Side-chain changes in a minibinder against a DUF2314 protein

The starting design is a 73-residue minibinder that lays its first helix against a DUF2314 domain-containing protein from the Bacillus cereus group.

Target sequence: MYTLVDGLMQNKLHPETFEIPTKEELSSLRNGKIVKLGFEEEGKLTERMWVSIVEVGSDRSEFKGVLDNIPAQLDTVKYQDVIEFEAKNILAIFED

Starting binder: MKVMEIKARASSYPDASTHMFAIRRALRRRGYPNARIVSFTARVVRGEREAEVGGEMKLRPFYNIYYTVIIED

Predicted structure:
Amino acid sequence: MYTLVDGLMQNKLHPETFEIPTKEELSSLRNGKIVKLGFEEEGKLTERMWVSIVEVGSDRSEFKGVLDNIPAQLDTVKYQDVIEFEAKNILAIFED
Amino acid sequence: MKVMEIKARASSYPDASTHMFAIRRALRRRGYPNARIVSFTARVVRGEREAEVGGEMKLRPFYNIYYTVIIED
Repeated sequence: MYTLVDGLMQNKLHPETFEIPTKEELSSLRNGKIVKLGFEEEGKLTERMWVSIVEVGSDRSEFKGVLDNIPAQLDTVKYQDVIEFEAKNILAIFED
Repeated sequence: MKVMEIKARASSYPDASTHMFAIRRALRRRGYPNARIVSFTARVVRGEREAEVGGEMKLRPFYNIYYTVIIED
């Protein structure tokens, strides 16, 4: 089973080197926005991949999106899977 | 084979997944959703932009990425 990186925690542990979106940037998220998540499986390197948002929870703390990268090593998540995640998992926002 | 020029932007330094996502997205928009990417090069240019953070205007990095992509459709 995969897990998602807690970007907020990583930013707290490594504030100068692990950047995450600001609260202002996160407040702009809506369906159609694309965010980066870190996917982990035991014994494998973390894969940071892009997810297109299809659902934003009522308080903007929960999200659903569709994985828009093909994993290189991970076996428990596939291209176009629906991914459920929280704001703390968002590592970056894709710029158009 | 076709050669395409694609520009993308990112808020963090682009990794392999960013390159593949940006190129695939541009290909879809241009009518090549199923094309095979034979090869690509990426030129990354770091810039700065103003953004509001916690009520203050700050300079934040951003990256312009210039791809030359060879595809086979």

From that helix, F21 rests against the target's I34, W50, D68 and F94, while R25 and R28 form salt bridges with target D96 and D68, respectively. In the preceding loop, binder S11 hydrogen-bonds to the backbone of target I93. All structures here, and all verdicts on binding, are computed rather than measured. Each mutant is compared with its parent, the best design so far.

1. If S11F/S12N were built, would it outbind the parent? Probably not; they are predicted to be about even. F11 gives up serine's hydrogen bond to target I93 but leans on E95, perhaps a fair exchange. N12 only grazes target E19 and A92.

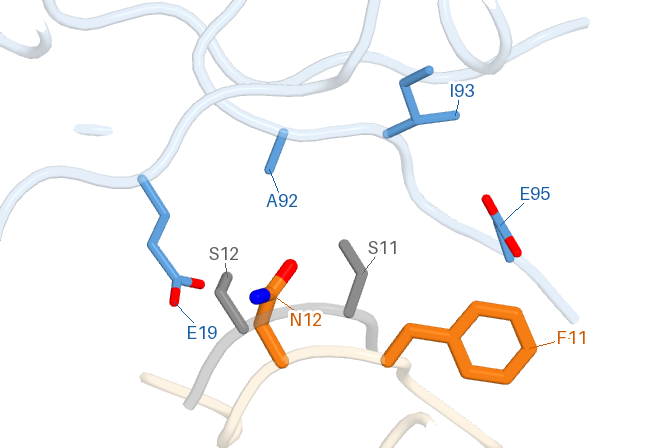
S11F/S12N near target E19, A92, I93 and E95, with old side chains gray, new ones orange and target residues blue. Here and below, any dashes link polar atoms that lie close in one sampled model; the text counts only contacts that most of the models share.

2. Would you expect S12N/R60K to loosen the binder's hold? No, the modelled hold is about the same. R60, on the third strand, only brushes target I20, T22 and E25, and lysine keeps the charge while brushing T22 and E25. Position 12 also stays peripheral.

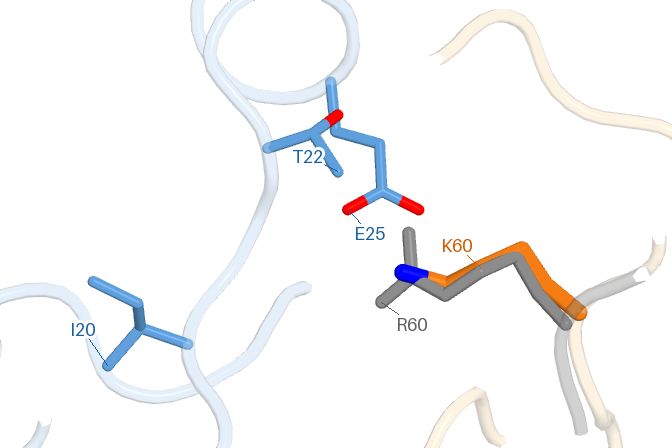
R60K beside target I20, T22 and E25.

3. Frankly, is S11E bad news for binding? Yes, predicted binding suffers badly. The mutant has no reliable pose, so its contacts cannot tell us why. Glutamate cannot donate a hydrogen bond to target I93, but neither could the tolerated phenylalanine, so negative charge near target E95 is a likelier cause.

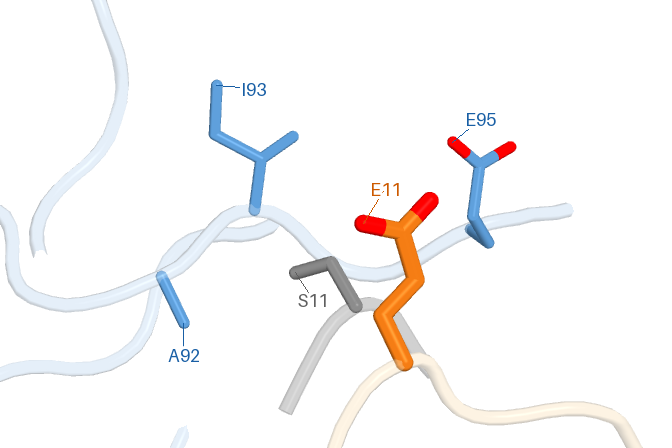
S11E with target A92, I93 and E95.

4. Assuming we made F21W, would it beat the parent? Most likely, yes; it is predicted to bind better and becomes the parent. Tryptophan keeps the packing against target I34, W50 and F94, and its ring NH allows a hydrogen bond to D68. The binder also shifts: D15 and S17 lose their polar links, while A8 settles against target F94 and D96, and R9 pairs backbones with target E95. The gain may reflect both the ring and the new seating.

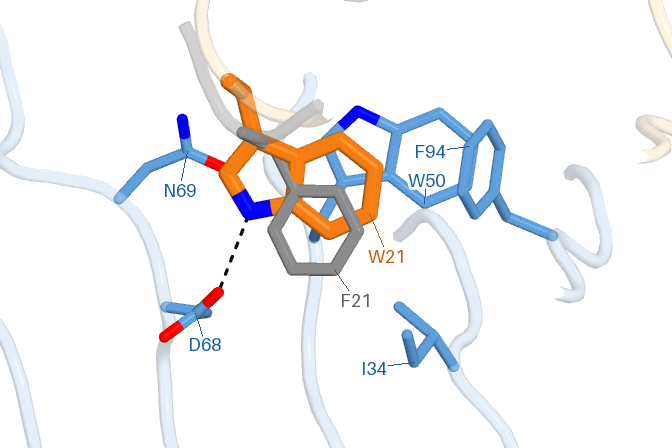
F21W among target I34, W50, D68, N69 and F94.

5. Should S12N alone weaken the grip? No, the computed grip hardly changes. Asparagine rests against target A92, which serine only skimmed, but that seems too little to matter.

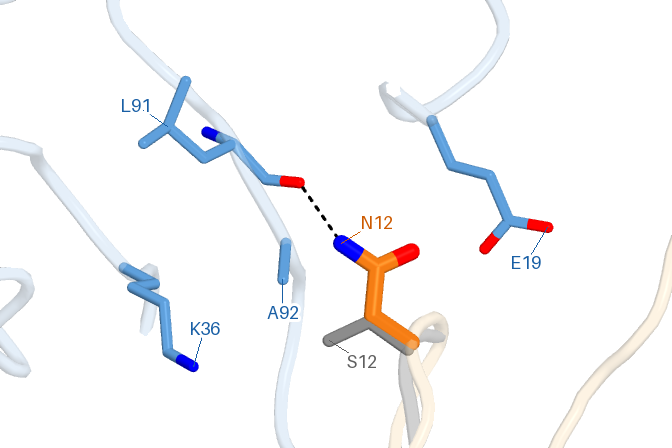
S12N near target E19, K36, L91 and A92.

6. Does R9L/E52K spell trouble? Yes, predicted binding falls sharply, and the mutant cannot be placed with confidence. In the parent, R9 bonds to the backbone of target E95, and E52 lightly touches target E24. One change removes a charge and the other reverses one, and this mutant cannot separate their effects.

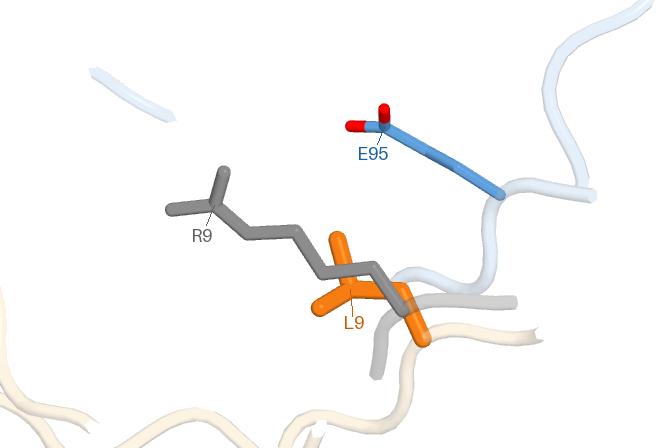
R9L beside target E95, with the mutant laid onto the parent's pose.

7. Would S12L/T18W, once built, bind better than the parent? Probably not; it is predicted to fall far short, with no trustworthy pose. S12 scarcely reaches target A92, whereas T18 fits against target W50 and F94. Tryptophan may be too bulky there, though the leucine could share the blame.

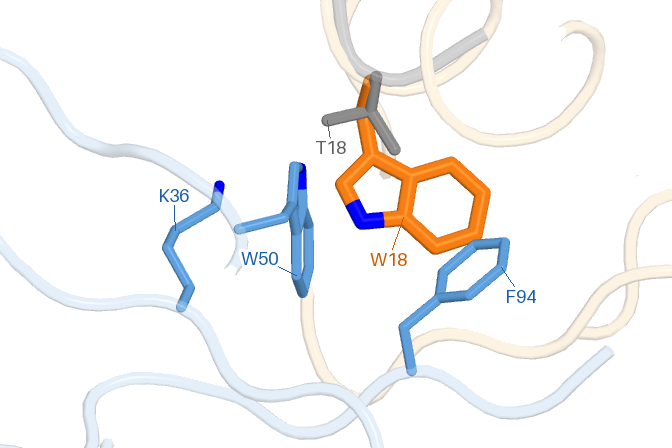
T18W overlaid on the parent's pose, with target K36, W50 and F94.

8. Would you expect S11P to loosen the hold? Yes, the modelled hold loosens greatly. S11 bonds to the backbone of target I93 through both its own backbone and its hydroxyl. Proline, lacking an amide hydrogen and a hydroxyl, keeps no stable contact. The binder shifts, and A8 and R9 let go of target F94, E95 and D96, suggesting that this stretch binds as a unit.

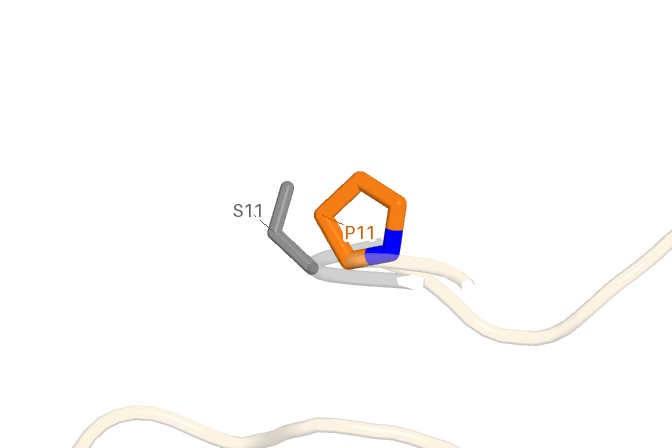
S11P, with the parent laid onto the mutant's pose.

9. Is R9L by itself bad news? Yes, expected binding drops steeply, so this change could account for the R9L/E52K result. No dependable pose emerges. R9's bond to target E95 uses backbone atoms that leucine also has, so that contact does not explain the loss. Perhaps positive charge matters beside the target's acidic end.

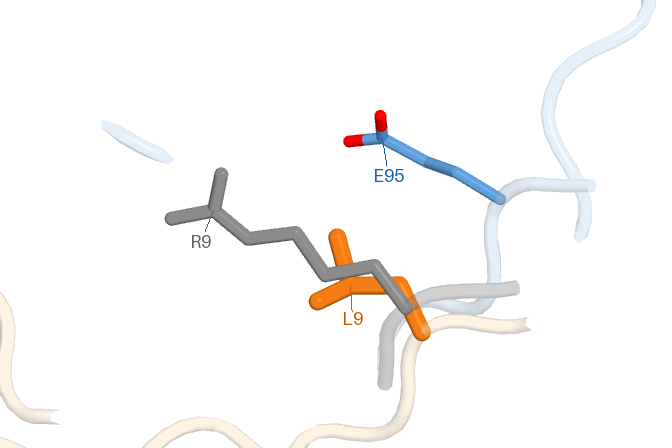
R9L superimposed on the parent's pose, next to target E95.

10. Suppose we built S12N/P61A: would it outdo the parent? Most likely, yes; predicted binding improves, and both changes carry forward. N12 packs against target A92 and hydrogen-bonds to the backbone of L91. A61 loses proline's faint touch on target E19. Since S12N alone was neutral in this parent, P61A seems to contribute, alone or with N12, perhaps by letting neighbouring R60 settle against target E25, as it now does.

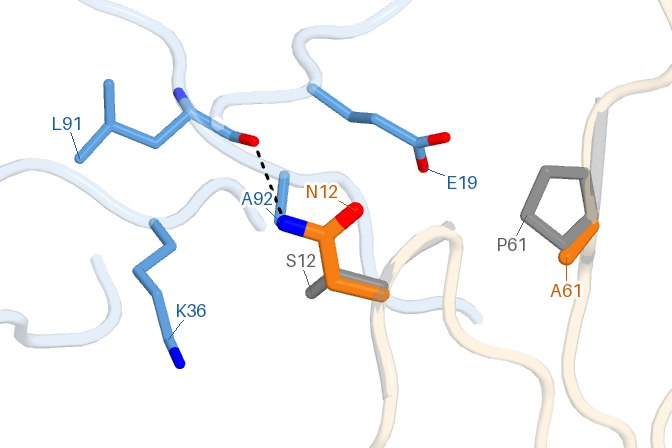
S12N/P61A with target E19, K36, L91 and A92.

11. Might R28Y slacken the grip? Yes, the computed grip weakens. Arginine's salt bridge to target D68 disappears, and uncharged tyrosine finds no lasting partner. Binder N12 also loses its bond to target L91, and gains elsewhere, including a bridge from D15 to target K36, apparently do not compensate.

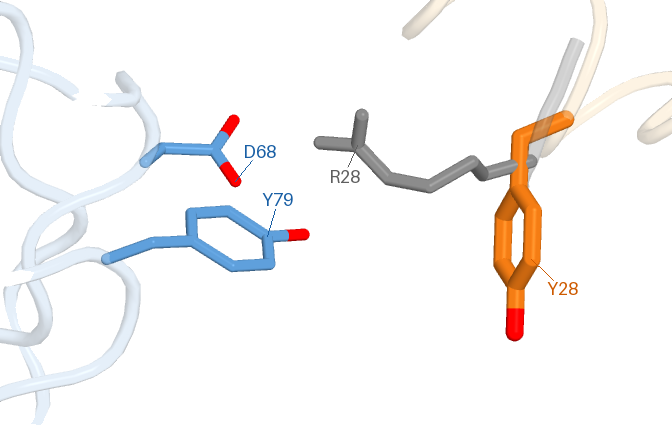
R28Y near target D68 and Y79.

12. Honestly, does W21M hurt? Yes, predicted binding suffers. Methionine still lies against target I34, W50, D68 and F94, but the hydrogen bond to D68 is gone, as is the bond from N12 to target L91. Hydrophobic contact alone seems a poor substitute for a broad, rigid ring with a donor.

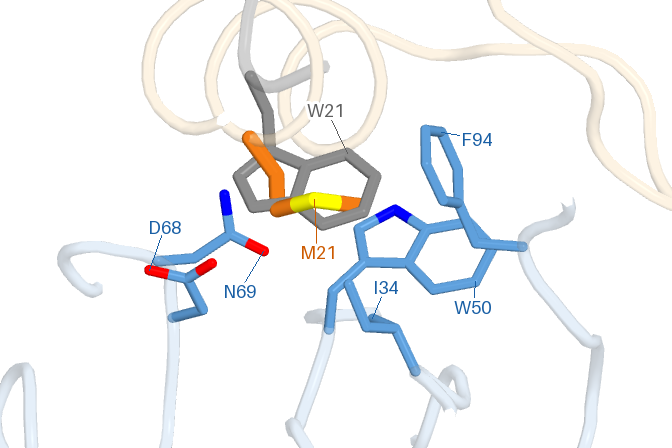
W21M among target I34, W50, D68, N69 and F94.

13. If A22L/V53Q were made, would it surpass the parent? Probably not; the prediction is roughly a tie. Leucine meets target F94 as alanine did, while Q53 loses valine's slight contact with target T22. The binder shifts, with S11 replacing R9 as the backbone partner of target E95, so gains and losses may cancel.

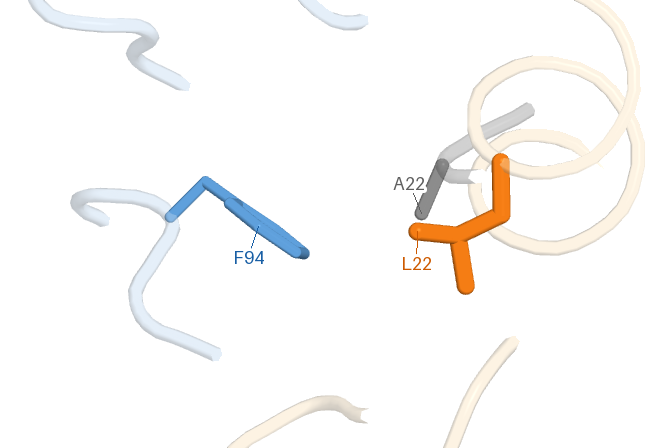
A22L beside target F94.

14. Would you expect R29K to loosen the hold? No, the modelled hold is essentially unchanged, and the parent stays. Lysine preserves this helix position's salt bridge with target D96, suggesting that either positive side chain serves.

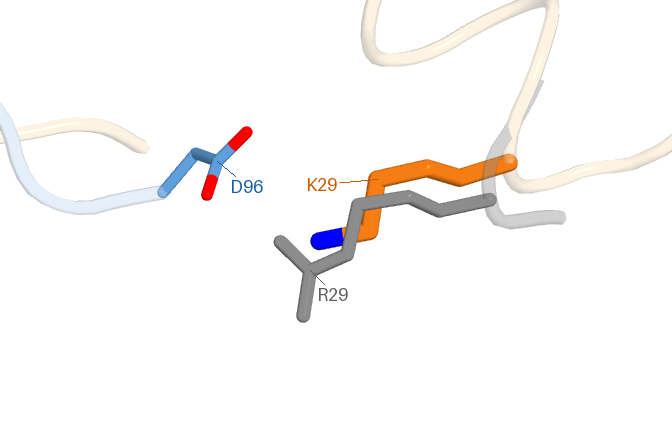
R29K beside target D96.

15. Is A22G/R28L bad news for binding? Yes, the predicted loss is large. G22 hardly reaches target F94, where alanine packed, and L28 cannot form the salt bridge to target D68. Binder R60 also loses hold of target E25. Glycine may weaken the helix too, but neither change is isolated here.

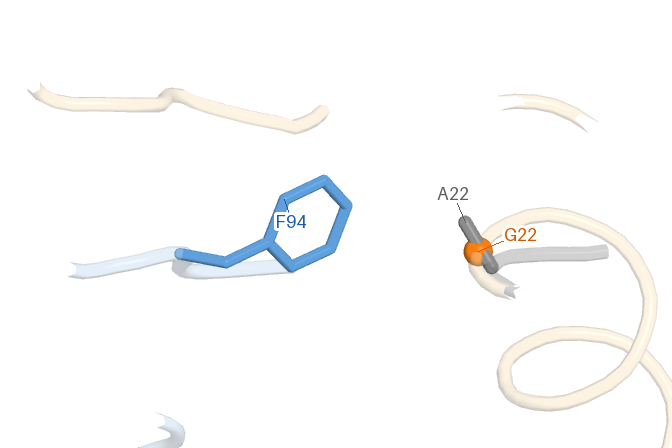
A22G next to target F94.

16. Assuming R60K were built on this parent, would it come out ahead? Most likely, yes; computed binding improves, making it the parent. Arginine's salt bridges to target E19 and E25 and its bond to the I20 backbone give way to lysine packing against T22. Meanwhile, on the binder's second strand, A51 meets target T22 and E52 pairs backbones with target K23, which may outweigh those losses. S12N/R60K was neutral earlier, so the benefit seems to depend on context.

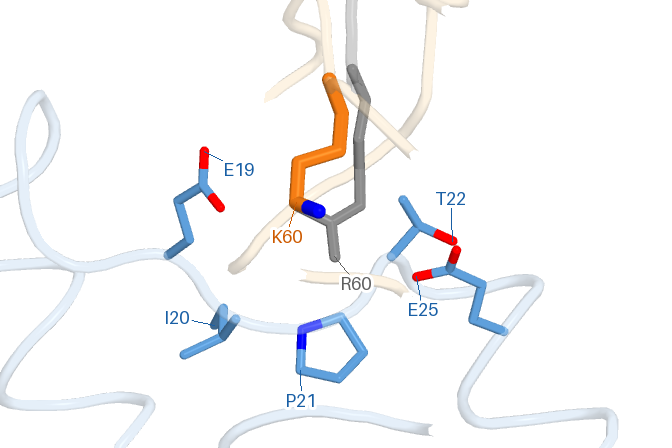
R60K with target E19, I20, P21, T22 and E25.

17. Should N12S/W21F weaken the grip? Yes, the predicted grip is far weaker. Restoring these starting residues removes the hydrogen bonds to target L91 and D68, although F21 still covers the hydrophobic patch. The binder shifts, and S11 loses its backbone pairing with target I93. Both changes may contribute.

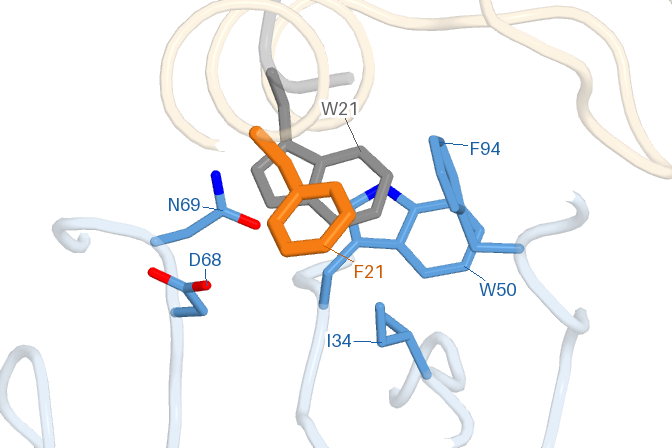
W21F among target I34, W50, D68, N69 and F94.

18. Plainly put, does N12F do harm? Yes, modelled binding declines. Phenylalanine keeps the contact with target A92 but loses the hydrogen bond to L91, and binder T18 comes away from target W50. In this parent, a polar amide appears more useful than bulk.

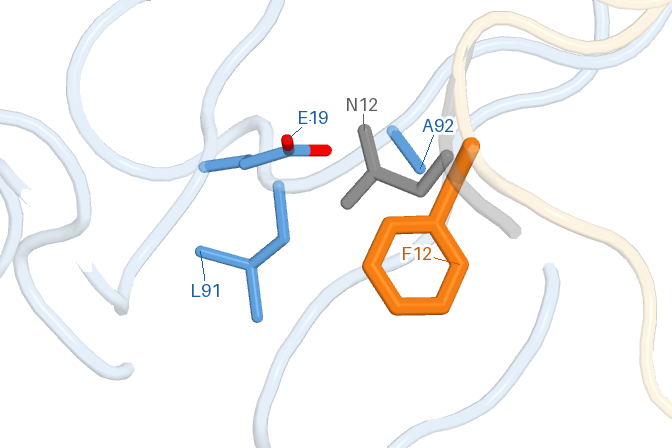
N12F near target E19, L91 and A92.

The best design is mutant 16, which carries S12N/F21W/R60K/P61A. It is predicted to bind far better than the start, with a confidently modelled interface.

Final binder: MKVMEIKARASNYPDASTHMWAIRRALRRRGYPNARIVSFTARVVRGEREAEVGGEMKLKAFYNIYYTVIIED

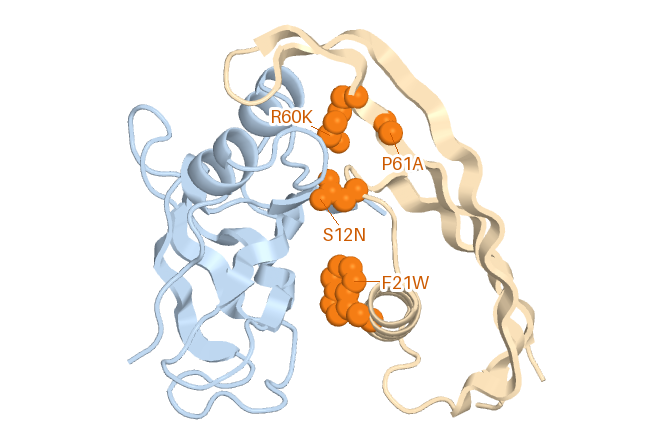
The final complex, with the target pale blue, the binder pale orange and side chains that differ from the start as orange spheres.

So what does this target want? The predictions favor tryptophan at binder position 21, covering target I34, W50 and F94 while hydrogen-bonding to D68, with the binder's compact T18 and A22 packed alongside. Around that core they favor positive side chains: R28 for target D68, and R25 plus arginine or lysine at 29 for target D96.

They also favor bonds to the target's backbone, from binder R9, S11 and N12 to target E95, I93 and L91, respectively. With K60 and A61 in place, binder E52 adds backbone pairing with target K23.

The predictions argue against leucine at binder position 9, proline or glutamate at 11, phenylalanine at 12, methionine or phenylalanine at 21, and losing the charge at 28. Tryptophan at 18 and glycine at 22 are suspect too, though each appears only alongside another change.